The target is EutL, a bacterial microcompartment shell protein from Escherichia coli: MPALDLIRPSVTAMRVIASVNADFARELKLPPHIRSLGLISADSDDVTYIAADEATKQAMVEVVYGRSLYAGAAHGPSPTAGEVLIMLGGPNPAEVRAGLDAMIAHIENGAAFQWANDAQDTAFLAHVVSRTGSYLSSTAGITLGDPMAYLVAPPLEATYGIDAALKSADVQLATYVPPPSETNYSAAFLTGSQAACKAACNAFTDAVLEIARNPIQRA

The starting binder is a nanobody: EVQLVESGGGLVQPGGSLRLSCAASGFTISNYYLSWVRQAPGKGLEWIGTINPNGRTAYNPSLKSLVTISRDNSKNTLYLQMNSLRAEDTATYYCAAFRYIYFFPYYEYIEYWGQGTTVTVSS

Here is the predicted structure of the unmutated complex.
């Protein structure tokens, strides 16, 4: 049964504010060096958060706003609202453009959710961030540059899979997002060496696939 | 206690050079964006430039050829090198440190400012 087909996300809107209006910059409480903004929305929040972290490594940008827009997207006046909004702040349009380009490249070619079965009813994420940038390292409470396993699945699969991942390699649980959640998913960030994070992601994937193939465990 | 303390100000002749230092205590600068900002007498704040944790810099275009910002994380110190100083560079020079700390879906913004050091460019 061929599982692991990728669920490729899309950018739904993107704009650069080359020079933020002074009154608006004060309202947003931007520090003096954040003079330009890059705005991007997309249809996968977790992938977009990983992409934003990549931007912090590729350009002189900071995430000044990042929110999942679950109900907003469904009830918004425009499909450009997406599932997530990221605002990148930088000192000039060139840095902000470079950050946005890195985000778009990652959304199009990087991390992606996968199907656990041919029925396409169970989706999960098991992605290694080989070197965290300022966004994800801060989010997880780990040292800048430390590797991370970014794990997301439905609540039962995530619970089972996180335990399997922690047992499979020398990794530590940095952050756990327990159920319930608004999207009916649960998540964890694990940290360790790059190789340990990869082994943890593989164990997580195997656990999710196991449940998809055999949902009810028998003695 | 968190502090940023600027030093190296003083009187300098036009055409001269000056290096300002900003020593941080009570926190480690390694994950902070570090900026220099100045205020000439009777004027508003003017951003000079910023250096990020990776050592990447950005400058106010009007000052770019005259200034260089560097950091030394091992000494917890930020520097501003100024060359070809002019009378209009007379100002109080401040250092500042900025950091976003993220806790999804929330974040905390941290900013620290120094007390400033005065540079006077006069014959």
């Amino acid at each position: 049964m061929p599982a692991l087909d990728l669920i490729r996300p899309s950018v739904t809107a993107m704009r650069v504010i080359a020079s933020v209006n002074a009154d608006f910059a004060r309202e947003l409480k931007l520090p003096p060096h954040i003079r330009s903004l890059g705005l991007i929305s997309a249809d996968s929040d977790d992938v977009t958060y990983i992409a934003a972290d990549e931007a912090t490594k590729q350009a002189m940008v900071e995430v000044v706003y990042g929110r999942s827009l679950y109900a907003g997207a469904a009830h918004g006046p425009s499909p450009t609202a997406g599932e997530v909004l990221i605002m990148l702040g930088g000192p000039n349009p060139a840095e902000v453009r470079a950050g946005l380009d890195a985000m778009i490249a990652h959304i199009e070619n990087g991390a992606a959710f996968q199907w656990a079965n041919d029925a396409q009813d169970t989706a999960f994420l098991a992605h290694v961030v080989s070197r965290t940038g300022s966004y994800l390292s801060s989010t997880a409470g780990i040292t800048l540059g430390d590797p991370m396993a970014y794990l997301v699945a439905p609540p039962l699969e995530a619970t089972y899979g996180i335990d399997a991942a922690l047992k499979s390699a020398d990794v530590q649980l940095a952050t756990y997002v327990p159920p319930p959640s608004e999207t009916n998913y649960s998540a964890a960030f694990l940290t360790g060496s790059q190789a340990a994070c990869k082994a943890a992601c593989n164990a997580f994937t195997d656990a999710v696939l196991e449940i998809a193939r055999n949902p009810i465990q028998r003695a | 206690e968190v502090q940023l303390v600027e030093s190296g100000g003083g009187l300098v002749q036009p055409g001269g050079s000056l290096r300002l230092s900003c020593a941080a205590s009570g926190f480690t600068i390694s994950n902070y964006y570090l900026s220099w900002v100045r205020q000439a007498p009777g004027k508003g704040l003017e951003w000079i430039g910023t250096i990020n944790p990776n050592g990447r810099t950005a400058y106010n275009p009007s000052l770019k050829s005259l200034v260089t910002i560097s950091r030394d994380n091992s000494k917890n110190t930020l520097y501003l090198q100024m060359n070809s100083l002019r009378a209009e560079d007379t100002a109080t020079y401040y250092c500042a440190a900025f950091r976003y700390i993220y806790f999804f879906p929330y974040y905390e913004y941290i900013e620290y400012w120094g007390q400033g050091t005065t540079v006077t460019v006069s014959s």

Residues are numbered sequentially along each chain, not by an antibody scheme. Nothing here rests on measurement; every structure and every effect is predicted.

The site has several parts. The target's Pro31, Pro32 and His33 form a loop that meets the binder's framework, CDR1 and parts of CDR3. CDR2 gathers around target Met60. CDR3 also reaches the target strand from Glu62 to Val64 and a helix bearing Tyr135, Ser138 and Thr139. Each candidate is made from, and compared with, the best design so far, called the template.

The first candidate carries Y33T, R56M and P105G. Binder Tyr33 lies against target His33, Met60 and Glu62 and hydrogen-bonds to the Val61 backbone. Binder Arg56 forms a salt bridge with target Glu95, and binder Pro105 grazes target Gly66 and Arg67. With these mutations, this is likely a better binder than the start. Thr33 keeps target His33 and Glu62, while Met56 gives up the salt bridge and lies along target Gln58, Ala59 and Met60. A flexible nonpolar chain may suit that patch, but no single mutation can take the credit. All three enter the template.

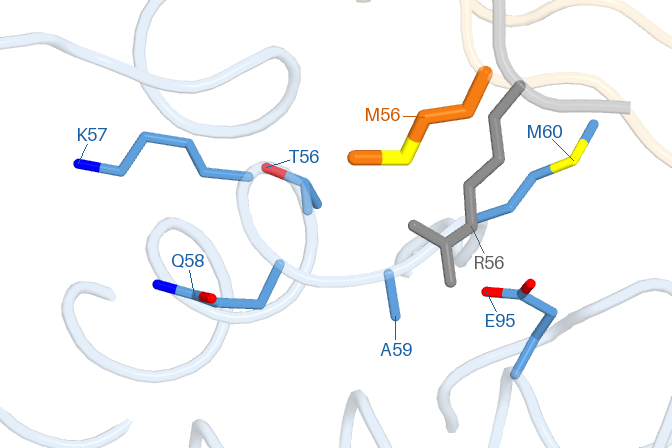
R56M, with the old side chain gray, the new one orange and target residues, including Gln58, Met60 and Glu95, blue. Dashes in these pictures mark polar contacts in a single prediction; the text goes by what most predictions agree on, which may be fewer bonds.

Next come N31Y, N54V and M56Q. Binder Asn31 skims the surface near target Ser138, Asn54 hydrogen-bonds to the backbone of target Thr56, and Met56 covers target Gln58 to Met60. With these mutations, the complex is predicted to hold about as before. Tyr31 gains hydrogen bonds to the target backbone at Gly141 and Ile142, but Val54 loses its bond and Gln56 keeps only target Met60. Gains and losses may cancel, and the template stays.

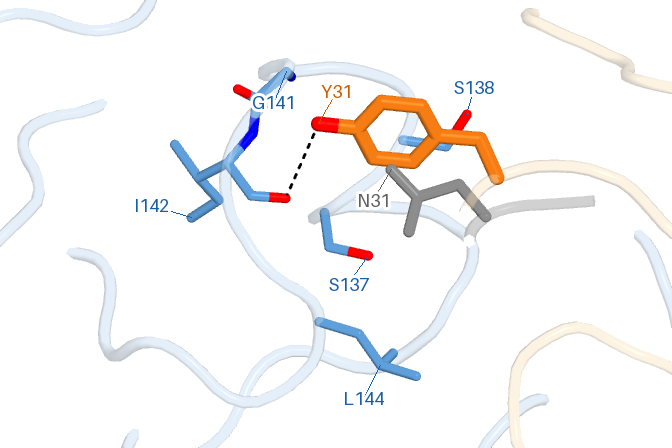
N31Y beside target Ser138, Gly141 and Ile142.

Y102P replaces a tyrosine that rests on target Val64 to Gly66 and bonds through its backbone to target Tyr135. Against the template, it likely loses slightly on binding. Proline sits against the target helix instead, without that bond. Its rigid backbone, which has no amide hydrogen, may account for the small cost.

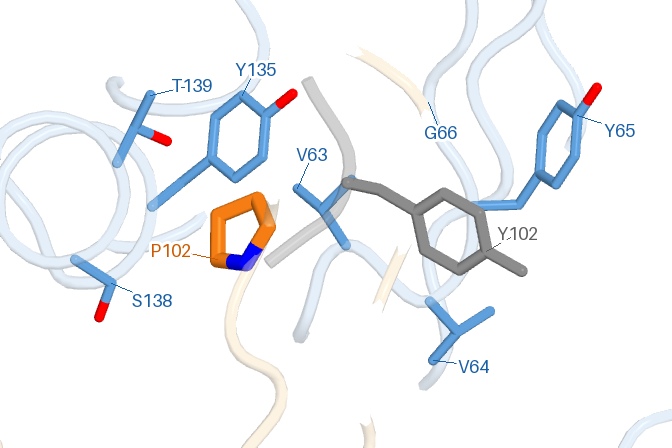
Y102P with target Val64, Tyr135, Ser138 and Thr139.

F98S removes a ring that lies against target Pro31 and His33. Its predicted effect is to lower affinity. Serine hardly reaches the target, and a new hydrogen bond from binder Ser35 to target His33 apparently does not make up for the lost nonpolar packing.

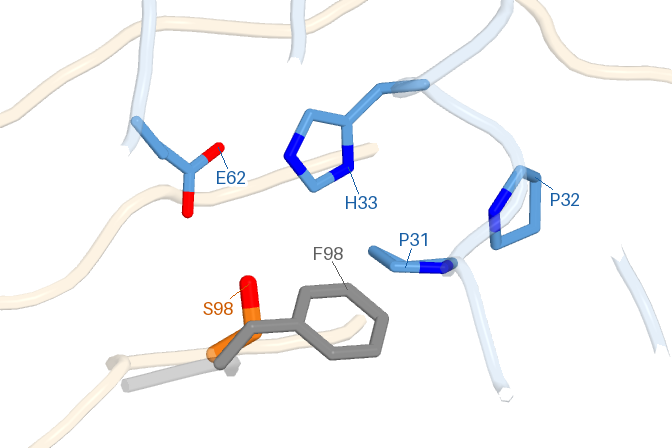
F98S near target Pro31, Pro32, His33 and Glu62.

Y102F takes the hydroxyl off the ring beside target Val64 to Gly66. This candidate is expected to bind EutL about as well as the template, which stays. Phe102 moves to target Tyr49, Tyr135 and Thr139, bonding through its backbone to the last. The hydroxyl seems dispensable in this template.

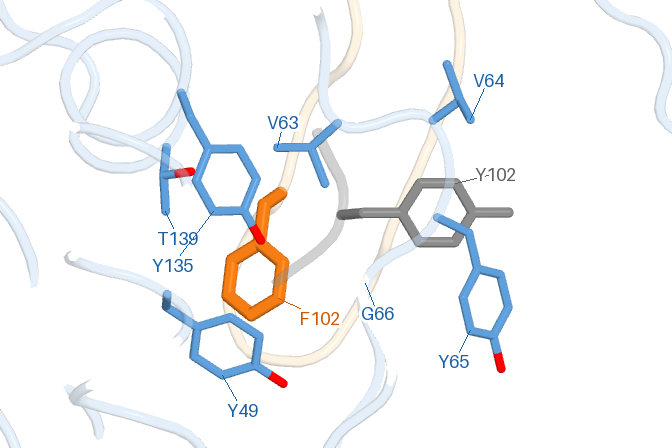
Y102F among target Tyr49, Val64, Tyr135 and Thr139.

F104L alters a residue that contacts target Tyr49 and Val177 and bonds to Tyr49 through its backbone. If tested, it should come out level with the template. Leucine keeps both interactions with target Tyr49, suggesting that a ring is optional here. It is not carried forward.

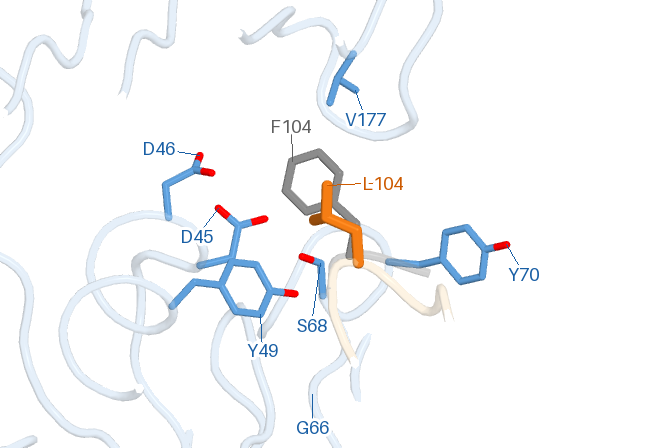
F104L near target Asp46, Tyr49 and Val177.

Now take N31M, F98A and F104G together. Binder Asn31 lies loosely by target Ser138, Phe98 on target Pro31 and His33, and Phe104 on target Tyr49 and Val177. The resulting binder is likely on par with the template, which is retained. Ala98 has no lasting contact, but Met31 settles on target Ser137, Ser138 and Ile142, and Gly104 adds a backbone bond to target Gly66. Those gains may offset the missing ring at 98, though the effects cannot be separated.

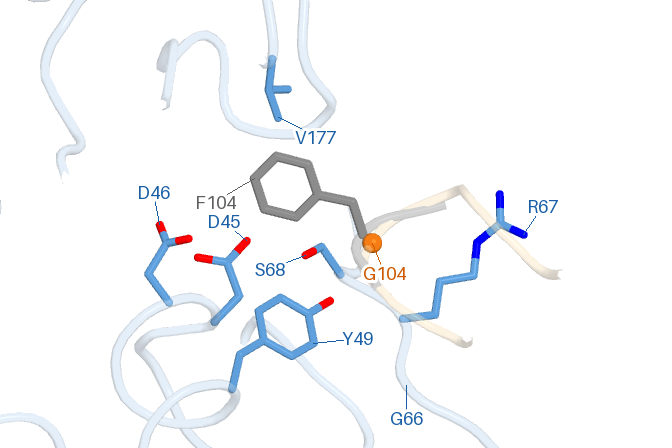
F104G with target Tyr49, Gly66 and Val177.

F104W enlarges the ring lying on target Tyr49 and Val177. With this mutation, the modelled complex is about as stable as before. Tryptophan hydrogen-bonds to target Asp46 and reaches Ala187, yet does not displace the template. Extra contacts need not mean a better design.

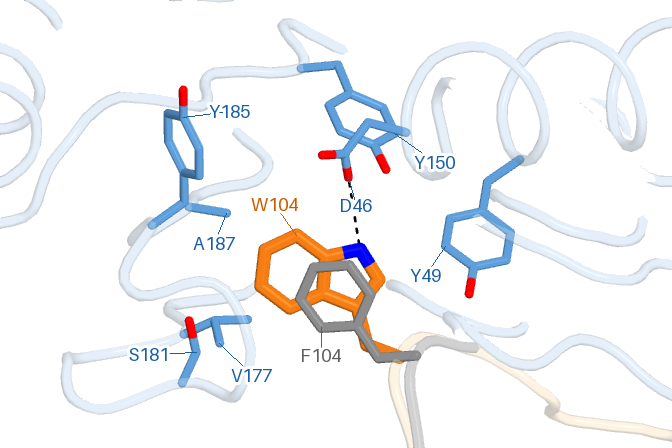
F104W among target Asp46, Tyr49, Val177 and Ala187.

Another candidate combines P53Q, R99P and G105E. Binder Pro53 rests on target Ser134, while Arg99 and Gly105 only brush target Ser138 and Arg67, respectively. Against the template, the set likely ties on binding and is not kept. Gln53 meets target Leu144, Pro99 makes no stable contact, and Glu105 forms a salt bridge with target Arg67 and hydrogen bonds to Ser68 and Tyr70. The cost of stripping water from these polar groups may cancel their benefit.

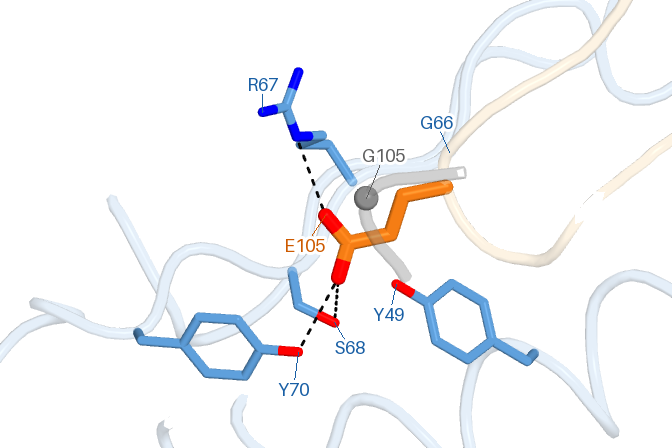
G105E beside target Arg67, Ser68 and Tyr70.

F103V shrinks a side chain that contacts target Tyr49, Thr139, Tyr150 and Phe189. Its computed effect is to raise affinity. Valine has no persistent contact of its own, but neighboring Tyr102 now lies against target Val63 and Tyr135 and hydrogen-bonds to the Val63 backbone. The bulky ring may have kept CDR3 from a better seating. This candidate becomes the template.

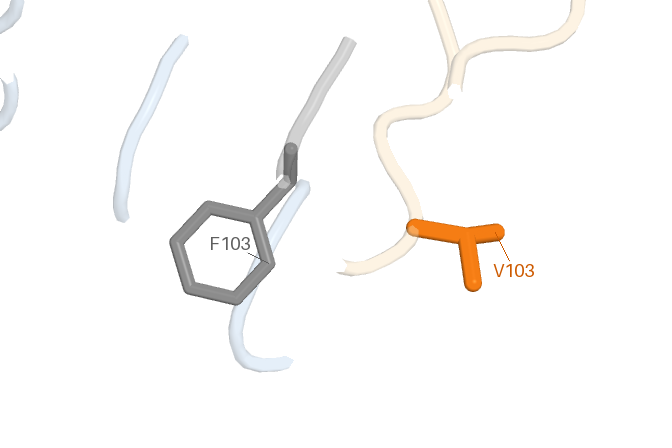
F103V, with the old binder laid onto the new pose and no target residue close enough to draw.

Consider Y100K, I101L and Y102F. Binder Tyr100 covers target Ile34, Glu62 and Val64, Ile101 grazes target Ser138, and Tyr102 spans from target Val63 to the helix. Toward EutL, this candidate is predicted to be a far worse binder than the template. Lys100 keeps target Val64 and Ser138 but loses Ile34 and Glu62, and Phe102 touches only target Thr139. Y102F alone is neutral in the earlier template, where Tyr102 has no bond to target Val63. The hydroxyl may matter more now, or the lysine may do most of the harm.

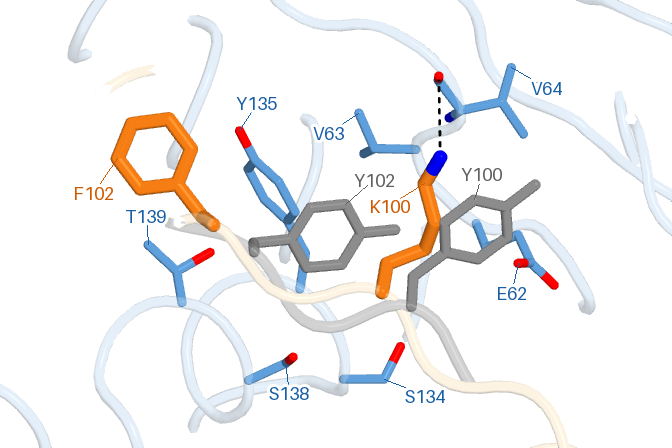
Y100K and Y102F with target Glu62, Val63, Val64, Ser138 and Thr139.

F98Y adds a hydroxyl to the ring that now contacts target Pro31, Pro32 and His33. If tested, it should fall behind the template. Tyrosine touches the same residues, so the contacts do not explain the drop. Burying a hydroxyl without a partner is one possible cause.

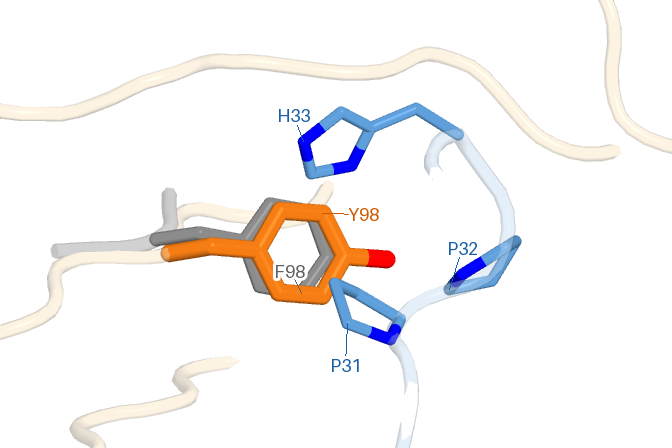
F98Y against target Pro31, Pro32 and His33.

Y109D replaces a ring resting on target Pro31 with a short acidic side chain. This binder is likely on par with the template, which stays. Aspartate makes no lasting contact, suggesting that the tyrosine brings little net benefit.

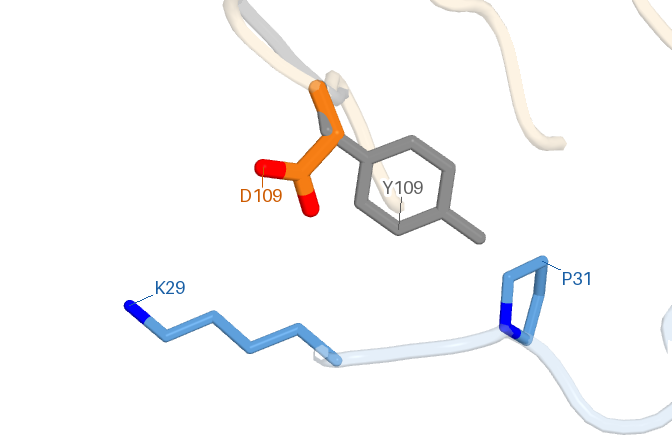
Y109D near target Lys29 and Pro31.

Y109L swaps the same tyrosine on target Pro31 for a branched hydrocarbon. Owing to this mutation, the complex is predicted to strengthen. Leucine keeps the proline contact, and binder Thr33 gains a hydrogen bond to target Glu62. A compact nonpolar group may fit the proline better than tyrosine does, while offering packing that aspartate cannot. Leu109 joins the template.

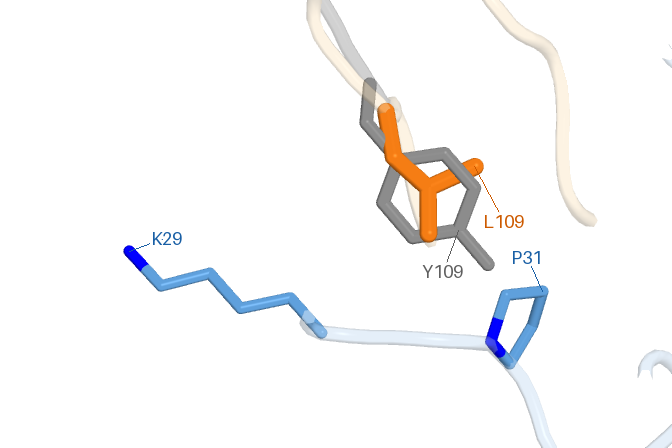
Y109L near target Lys29 and Pro31.

T33A, E108D and I110T come together. Binder Thr33 touches target His33 and bonds to Glu62, whereas binder Glu108 and Ile110 have no regular partner on EutL. Against the template, the set likely loses on binding. Ala33 scarcely reaches the target, the other two remain unengaged, and binder Tyr102 loses its backbone bond to target Ser138. Losing threonine's contacts is a plausible cause, but the other mutations could also alter the shape of CDR3.

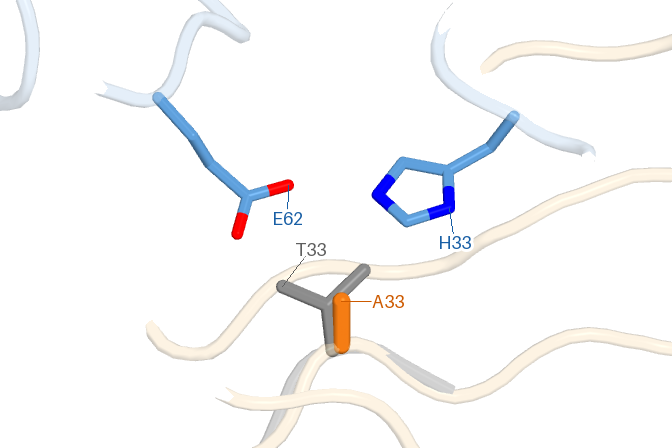
T33A beside target His33 and Glu62.

F98W puts a larger ring where phenylalanine meets target Pro31, Pro32 and His33. The expected effect is lower affinity. Tryptophan keeps these partners, but binder Thr33 loses its bond to target Glu62 and binder Tyr100 leaves target Ile34. The added bulk probably disturbs its neighbors.

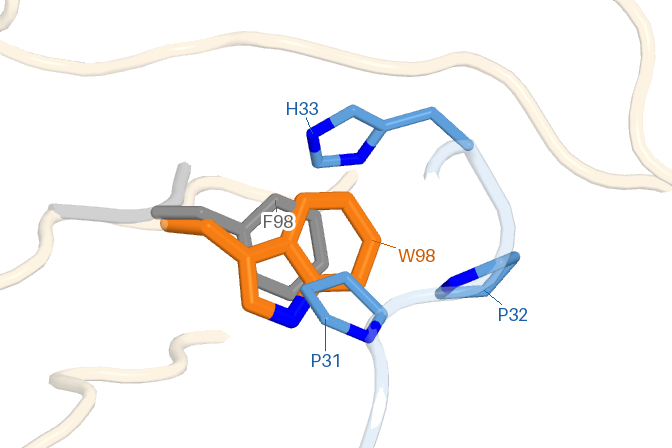
F98W against target Pro31, Pro32 and His33.

S35L enlarges a residue that only skims target His33. This candidate is predicted to bind EutL about as well as the template, and is not kept. Leucine does reach the histidine, but binder Thr33 loses its bond to target Glu62, perhaps an even trade.

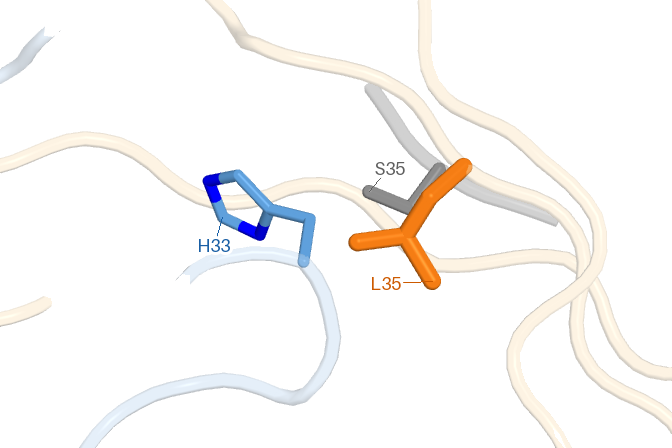
S35L beside target His33.

F98Y returns, now in the template carrying Leu109, where Phe98 still lies on target Pro31, Pro32 and His33. In a test, it should come out behind the template. The ring's partners are again unchanged, and the same result in two backgrounds suggests that the hydroxyl itself is unwelcome.

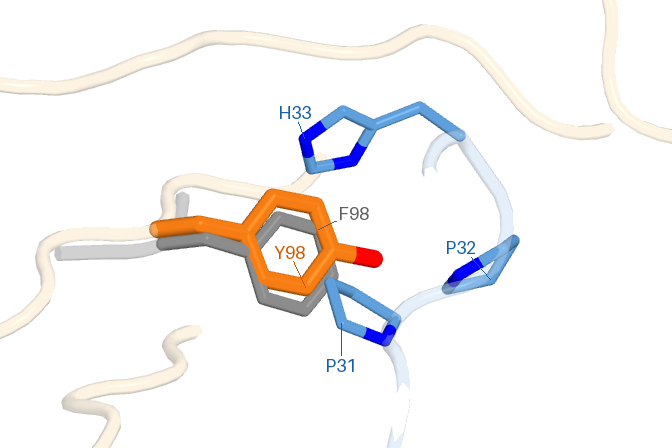
F98Y with target Pro31, Pro32 and His33.

G105E, on its own, replaces a glycine that brushes target Arg67. The resulting binder is likely on par with the template, which stays. Glutamate forms a salt bridge and a backbone hydrogen bond with that arginine, while binder Thr33 loses its bond to target Glu62. As in the earlier combination, the charge pair brings no evident net gain.

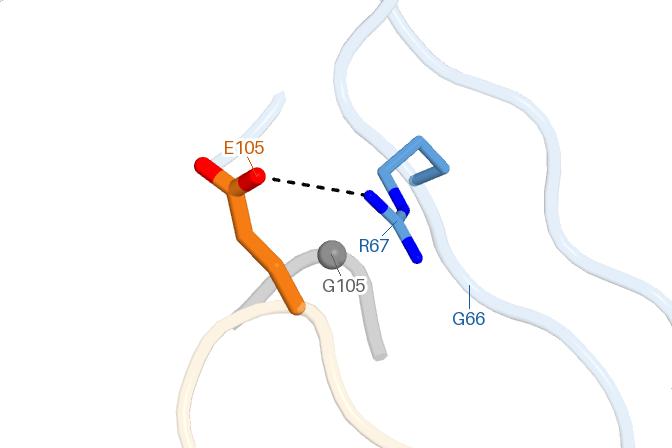
G105E near target Gly66 and Arg67.

The best design overall carries Y33T, R56M, F103V, P105G and Y109L. It is predicted to bind far better than the start, and its interface is modelled with confidence.

Its sequence is: EVQLVESGGGLVQPGGSLRLSCAASGFTISNYTLSWVRQAPGKGLEWIGTINPNGMTAYNPSLKSLVTISRDNSKNTLYLQMNSLRAEDTATYYCAAFRYIYVFGYYELIEYWGQGTTVTVSS

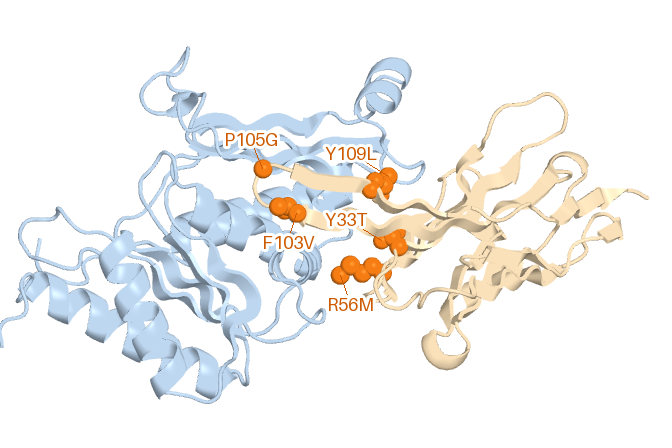
The whole final complex, with the target pale blue, the binder pale orange and side chains that differ from the start as orange spheres.

The predictions favor closely fitted nonpolar groups on the target loop from Pro31 to His33. Binder position 98 prefers phenylalanine to serine, tyrosine or tryptophan, and alanine ties only in a combination. Position 109 does best with leucine, and the binder's framework residues Val37, Trp47 and Trp113, never varied, complete this patch. Nearby, the favored binder has Thr33 bonding to target Glu62 and Met56 lying on target Ala59 and Met60, although neither choice is tested alone.

Along the target strand and helix, the predictions favor keeping binder Tyr100 and Tyr102, which combine broad packing with hydrogen bonds, and placing valine rather than phenylalanine at 103. Position 104 accepts leucine or tryptophan in the template where they are tried, and neither leucine at 35 nor a salt bridge from 105 offers a predicted gain. The changes to avoid are a hydroxyl or extra bulk at 98, proline at 102 for its slight cost, and the two combinations that remove Thr33 or both of those tyrosines, the latter above all.